User: The target is an acyl carrier protein from Saccharomonospora: MTTFGLEDLKRLLTSDSNTGDGSEITESSLTDEFTELGYDSLALLELVSKVEREFGIKLPDDALENMLTPKSTVDYISARIAEKEENRT
The starting minibinder is: SLIEWIEQEVENLVNRVREALAQGDPDVDHILYIVRRHPRHIRRQIEQNGLVVDEKVIDAIDKLGEVEREDIDSLLGDVKELLELVRGEL

Backbone model:
């Protein structure tokens, strides 16, 4: 079963091009907004691109509106991956 | 403020495009992916918050949403033009 969790989010946000001033994401920061954690929308768009490549999905143009916090991001991407697996069967 | 947020976001886009194009084998498809979508997100924030900006800002955003591989040589200049227009709103 393909899943997307906090460790996947942390890995993709901290890959070589995203090491700016962003705070480390932990279980205690899951509901903090990304802007408070130091991530801009460009960093989140890079994340969307990496998710699409790694998981073979397409996210809509307004995906970032569902990605305000680490928790909402994990929930949103997990649901999109599950939706794709159901539609391909 | 929202306009100051926009200025910072566009400046970051300029820097990312400059860095990406400076690589020995630039990932043109990825550069185009970012340049099309990042300004659309900004445009959506302008609209959702009722921010009034010069029409030229919107025109520059819309132009970036239509870029193709043949536009790569002028791309950095086009993103910089958006930055200058946004700075004019400050």
């Amino acid at each position: 079963m393909t899943t997307f969790g906090l460790e996947d989010l942390k890995r993709l946000l901290t890959s070589d091009s995203n090491t700016g001033d962003g705070s480390e994401i932990t279980e205690s920061s899951l509901t903090d907004e990304f802007t408070e954690l130091g991530y801009d929308s460009l960093a989140l768009l890079e994340l969307v691109s990496k998710v699409e490549r790694e998981f073979g999905i397409k996210l809509p143009d307004d995906a970032l509106e569902n990605m305000l916090t680490p928790k909402s991001t994990v929930d949103y991407i997990s649901a999109r991956i599950a939706e794709k697996e159901e539609n391909r069967t | 403020s929202l306009i100051e947020w926009i200025e910072q976001e566009v400046e970051n886009l300029v820097n990312r495009v400059r860095e990406a194009l400076a690589q020995g084998d630039p990932d043109v498809d990825h550069i185009l992916y970012i340049v099309r979508r990042h300004p659309r997100h900004i445009r959506r924030q302008i609209e959702q918050n009722g921010l009034v900006v010069d029409e030229k800002v919107i025109d520059a955003i819309d132009k970036l949403g239509e870029v193709e591989r043949e536009d790569i040589d002028s791309l950095l200049g086009d993103v910089k033009e958006l930055l200058e227009l946004v700075r004019g709103e400050l």
Where do they meet?

Model: Binder helices 1 and 2 cover a patch where the target's L42, L45 and L64 lie among acidic residues: D40, E46, E52, D61, D62 and E65. All structures and binding effects here are computed estimates, untested by experiment.

User: The binder's I6, in helix 1, has no stable contact with the target. Does I6→V improve the fit?

Model: No, predicted binding is about the same, so the starting design remains the current lead. Valine makes no stable contact either.

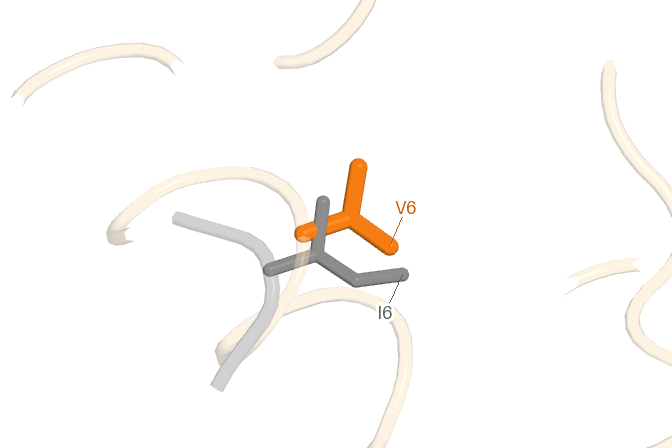
I6→V, with no target residue near enough to draw; close-ups show old side chains in gray, new ones in orange and target residues in blue. Each close-up shows one of several predicted models, with close polar atoms joined by dashes; the text follows the consensus of the predictions, so the two can differ.

User: In binder helix 2, H30 hydrogen-bonds to the target's E46 and S49, and H41 rests against its L64. Would H30→A + H41→M hurt?

Model: Yes, the pair is predicted to hurt. A30 only grazes the target's R53, and M41 lies against its S41. The lost hydrogen bonds or the lost L64 contact could be responsible.

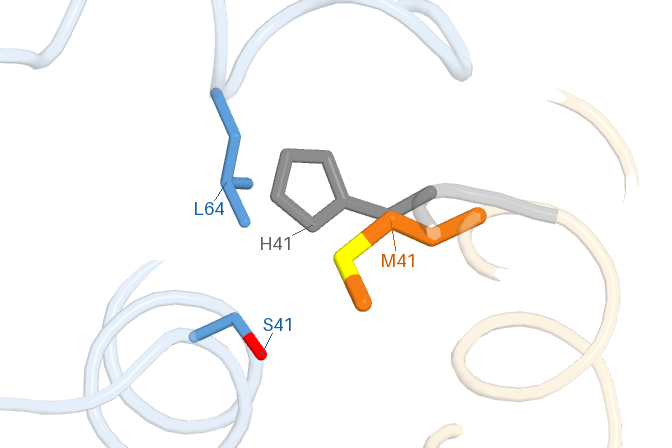
H41→M with the target's S41 and L64.

User: The binder's Q45, also in helix 2, just brushes the target's E65. Is Q45→F likely to harm the interaction?

Model: Yes, the model expects it to. F45 finds no lasting contact, and the binder's I34 leaves the target's E46. A polar side chain probably suits this acidic edge better.

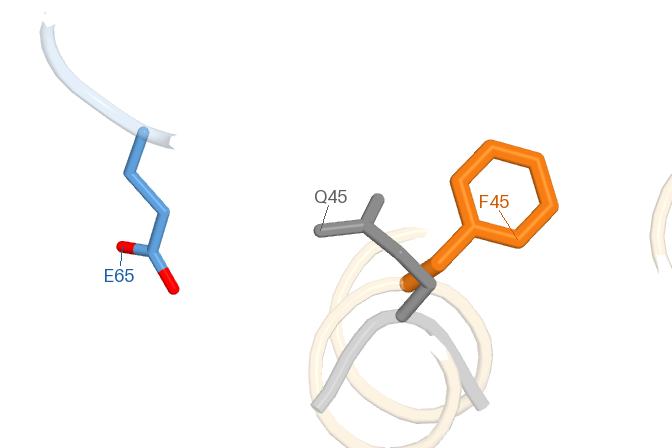
Q45→F with the target's E65.

User: The binder's Q48 in helix 2 hydrogen-bonds to the target's E65, while V79 in helix 4 has no stable contact. Is binding worse after Q48→R + V79→A?

Model: No, predicted binding is better, and this variant becomes the current lead. R48 forms a salt bridge with E65, and the binder's H41 and Q45 now hydrogen-bond to that glutamate too. A79 stays out of contact, so the added charge is the likelier cause, though the two changes are not separated.

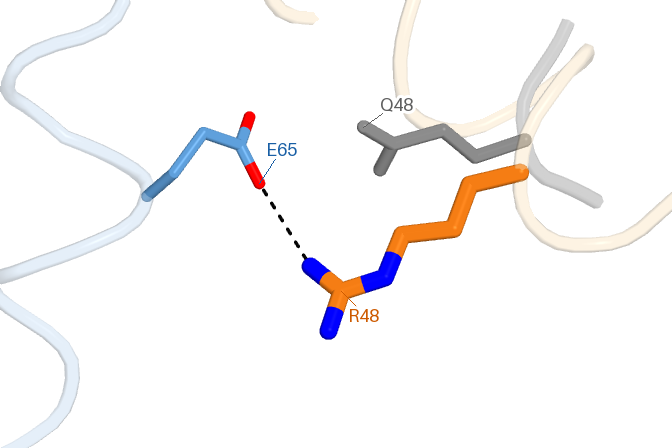
Q48→R with the target's E65.

User: In the current lead, H38 in helix 2 sits against the target's S41, L42 and L45. Does H38→I improve complementarity?

Model: No, predicted binding worsens. I38 touches the same three residues, so the contacts alone don't explain the loss.

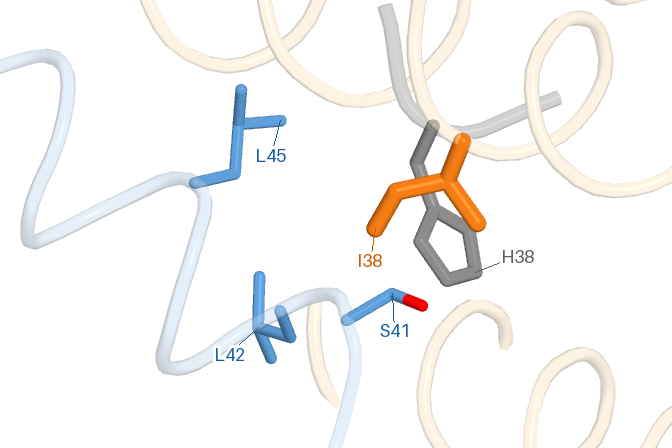
H38→I with the target's S41, L42 and L45.

User: Would H38→T, at that same spot, hurt?

Model: Yes, it is predicted to hurt badly. T38 loses the target's S41 and hardly reaches L42 and L45. Threonine is probably too short to cover the leucines.

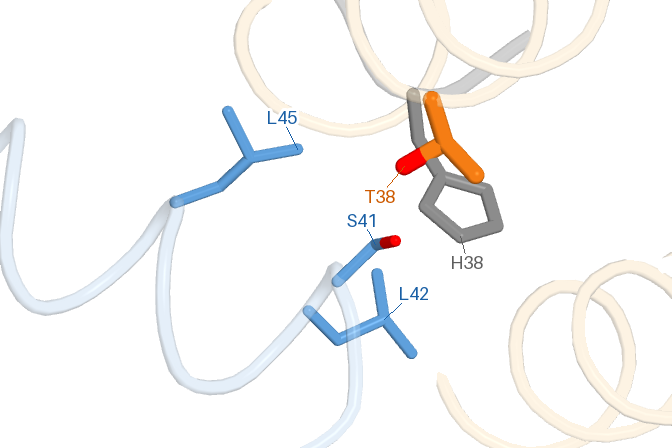
H38→T with the target's S41, L42 and L45.

User: In binder helix 2, R37 lies on the target's L45 and forms a salt bridge with D61. R44 has a salt bridge to the target's E65, touches D62 and hydrogen-bonds to D61's backbone. Is R37→F + R44→W likely to do harm?

Model: Yes, a large loss is predicted. F37 rests on L45 and D61, and W44 hydrogen-bonds to E65, but both salt bridges vanish. Neutral rings seem poor substitutes for positive charges facing this acidic stretch.

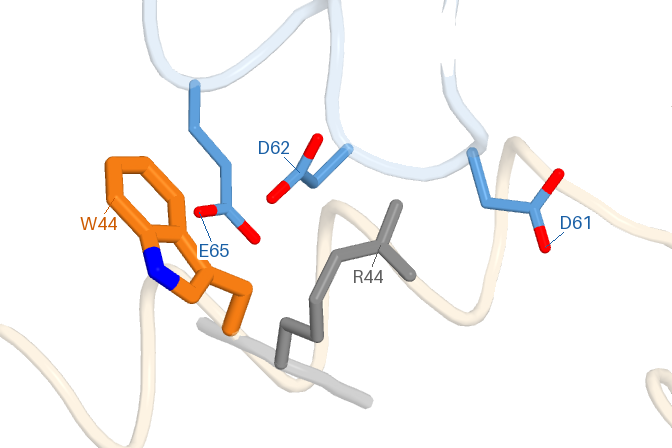
R44→W with the target's D61, D62 and E65.

User: The binder's Y33 in helix 2 lies against the target's S49 and E52, hydrogen-bonding to the latter. Its neighbor I34 touches the target's L45. Is Y33→D + I34→L worse than the current lead?

Model: Yes, far worse in the predictions. L34 keeps L45 and adds L42, but D33 puts a negative charge near E52. Repulsion and the missing ring are plausible causes, though the leucine may contribute.

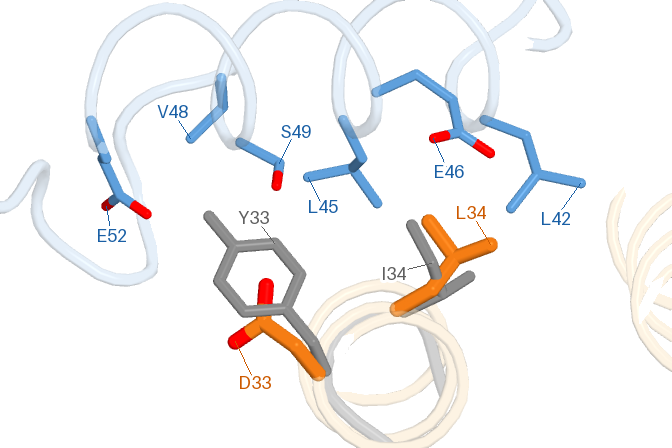
Y33→D + I34→L with the target's L42, L45, E46, V48, S49 and E52.

User: The binder's L13, in helix 1, only skims the target's L42. Does L13→Y + Y33→Q, which also replaces the tyrosine on S49 and E52, improve the fit?

Model: No, modelled binding worsens. Y13 still only skims L42, while Q33 scarcely reaches the target's E52 and K58. Losing tyrosine's broad surface and hydrogen bond may be the cost.

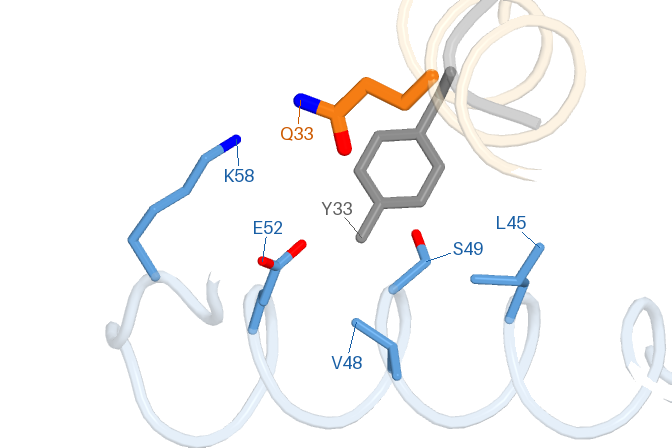
Y33→Q with the target's L45, V48, S49, E52 and K58.

User: Would R37→L alone hurt, replacing the arginine that spans the target's L45 and D61?

Model: Yes, it is predicted to. L37 touches both but cannot form the salt bridge, and the binder's Y33 loses its hydrogen bond to E52. Hydrophobic contact alone appears insufficient here.

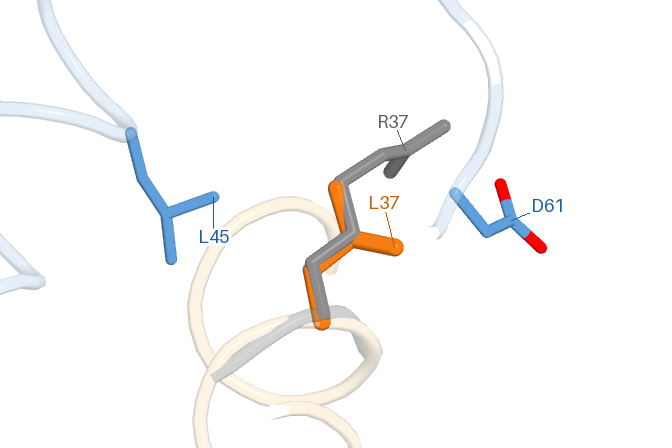
R37→L with the target's L45 and D61.

User: The binder's W5, in helix 1, lightly touches the target's T35 and S41. Is W5→Q likely to weaken the interaction?

Model: Yes, weaker binding is expected. Q5 has no stable contact, and the binder's H38 and Q45 lose their contacts with the target's L45 and E65, respectively, though others form. The tryptophan may help position the helices, but its slight contacts don't settle that.

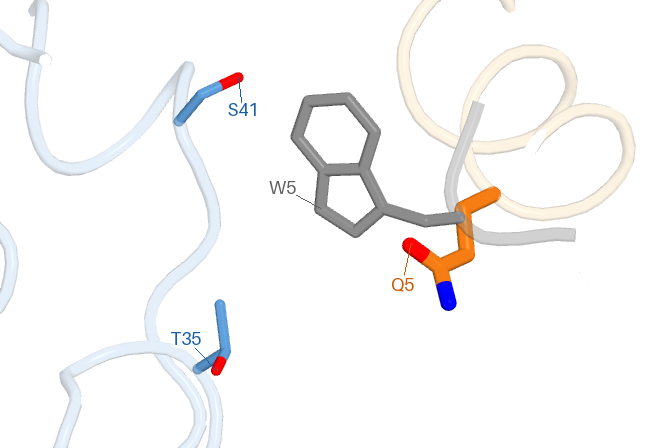
W5→Q with the target's T35 and S41.

User: The binder's E9 in helix 1 sits near the like-charged D40 of the target and hydrogen-bonds to S41, including its backbone. R44 engages D61, D62 and E65. Is binding worse after E9→Y + R44→S?

Model: Yes, it is predicted to be much worse. The model cannot place the binder reliably, so new contacts can't be read. Polar anchors on both helices are replaced at once, and either could matter.

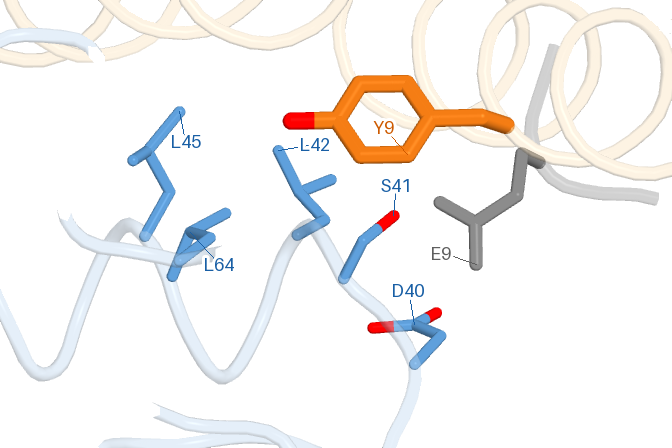
E9→Y with the target's D40, S41, L42, L45 and L64.

User: Does E9→M + I34→Y improve complementarity, replacing the binder's contacts with S41 and L45?

Model: No, predicted binding falls sharply, again with no trustworthy binding position. Methionine cannot reproduce glutamate's hydrogen bonds, and tyrosine may crowd the target's L45, but both explanations are conjecture.

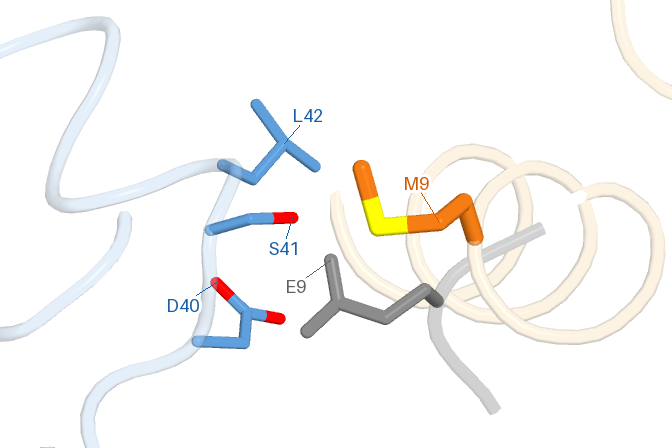
E9→M with the target's D40, S41 and L42.

User: Would L13→Y by itself hurt, given the leucine's faint contact with the target's L42?

Model: No, the model shows no real effect, and the current lead stays. Y13 remains peripheral. That points to Y33→Q as the cause of the earlier pair's loss.

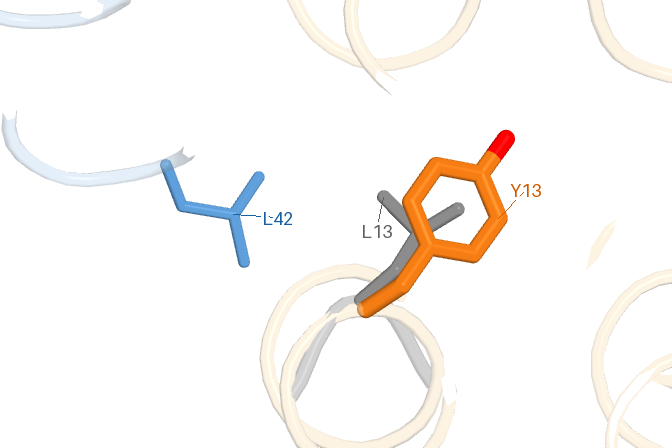
L13→Y with the target's L42.

User: Is H38→F likely to harm the binder where histidine meets the target's S41, L42 and L45?

Model: Yes, harm is predicted. F38 keeps S41 and L42 but loses L45. With isoleucine and threonine also faring worse, the site seems to prefer histidine's particular combination of size, flatness and polarity.

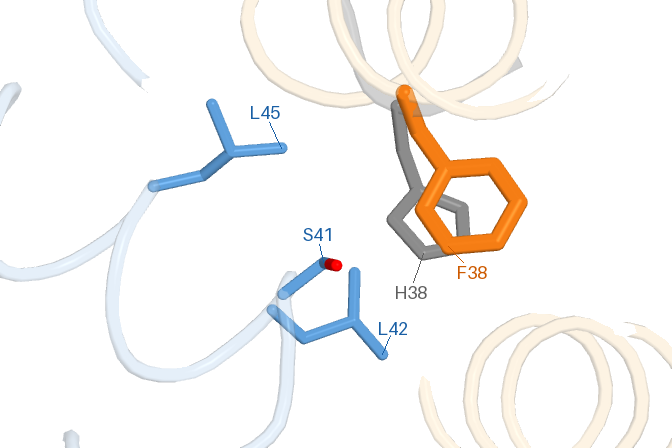
H38→F with the target's S41, L42 and L45.

User: R37 links the target's L45 and D61, and H38 covers S41 and both nearby leucines. Is R37→K + H38→L worse than the current lead?

Model: Yes, predicted binding is worse. K37 preserves L45 and the salt bridge, whereas L38 keeps the leucines but loses S41. The other results at position 38 make L38 the suspect, without clearing lysine.

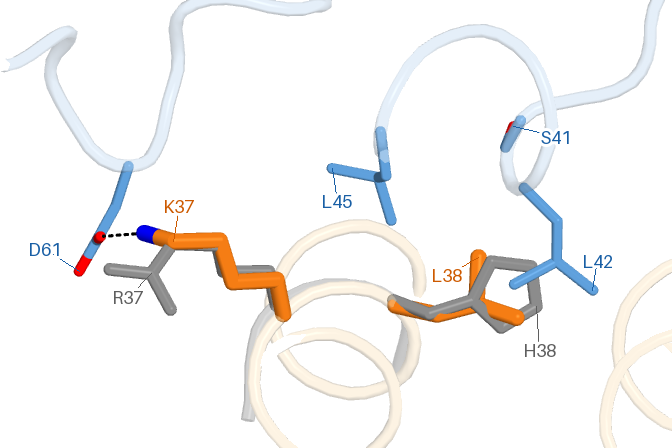
R37→K + H38→L with the target's S41, L42, L45 and D61.

User: The binder's R16, in helix 1, rests on the target's L42 and forms a salt bridge with E46. Does R16→Y improve the fit?

Model: Yes, predicted binding improves, and this variant becomes the current lead. Y16 only brushes L42 and E46, while the binder's I34 regains contact with E46. The contacts don't explain the gain well, since that I34 contact also returns in variants that fare no better.

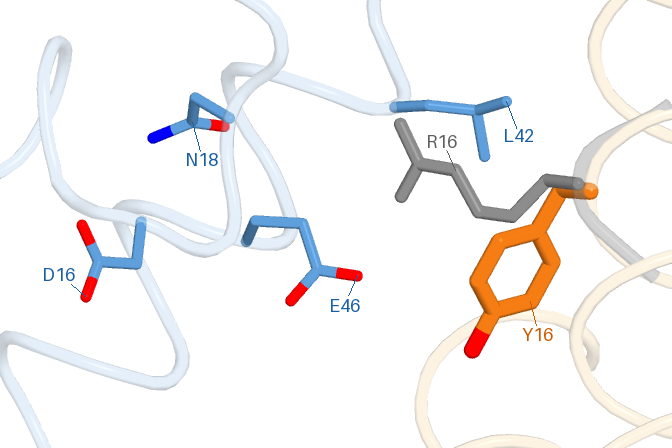
R16→Y with the target's D16, N18, L42 and E46.

User: In this lead, R37 still meets the target's L45 and D61, and R44 touches D62, E65 and D61's backbone. Would R37→E + R44→K hurt?

Model: Yes, it is predicted to hurt greatly. E37 keeps L45 but brings a like charge close to D61. K44 retains only the backbone hydrogen bond, and the binder's Y33 loses S49 and E52. Charge reversal is a likely culprit, though lysine's reduced contact may add to it.

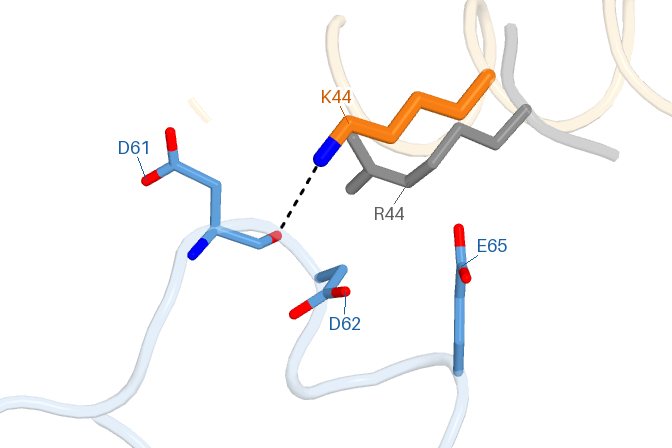
R44→K with the target's D61, D62 and E65.

User: The binder's N12, in helix 1, hydrogen-bonds to the target's D40. Is N12→A likely to weaken binding?

Model: No, predicted binding stays about the same, so the current lead keeps N12. A12 just grazes D40 and L42, which suggests the hydrogen bond contributes little.

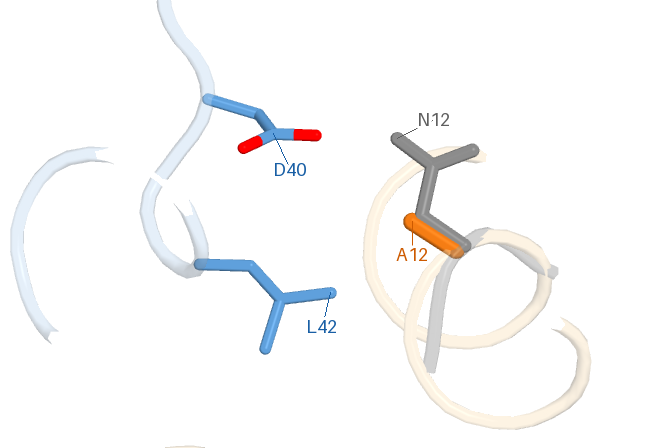
N12→A with the target's D40 and L42.

User: Which design is best overall?

Model: The one carrying R16→Y + Q48→R + V79→A. It is predicted to bind far better than the start, with a confidently modelled interface.
Its sequence is: SLIEWIEQEVENLVNYVREALAQGDPDVDHILYIVRRHPRHIRRQIERNGLVVDEKVIDAIDKLGEVEREDIDSLLGDAKELLELVRGEL

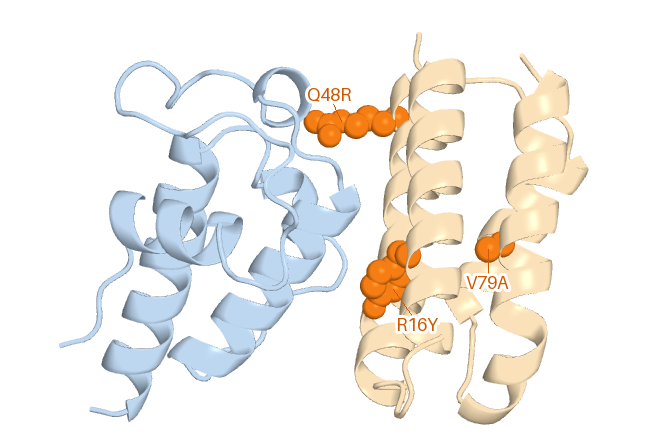
The final complex, with the target in pale blue, the binder in pale orange and side chains that differ from the start as orange spheres.

User: What does this target want from a binder?

Model: The predictions favor a helix 2 that covers the target's L42 and L45 while offering positive charges and hydrogen bonds to the surrounding acids. On the binder, that means histidine at 38, a hydrophobic side chain such as isoleucine at 34, and tyrosine at 33 against the target's S49 and E52. Arginines at 37 and 40 pair with the target's D61, while the binder's H41, R44, Q45 and R48 gather around E65.

In helix 1, the predictions favor W5, Y16 and probably E9 for its hydrogen bonds to the target's S41. The cases for E9, H30, I34, H41, R44 and R48 rest on paired changes, and R40 is never varied. Binder positions 6, 12 and 13 tolerate the substitutions tried.

The predictions argue against acidic side chains facing the target's E52 or D61, against hydrophobic replacements for the binder's R37 or Q45, and especially against a short side chain at 38. Nor is every salt bridge worth keeping: position 16 does better in the model without one.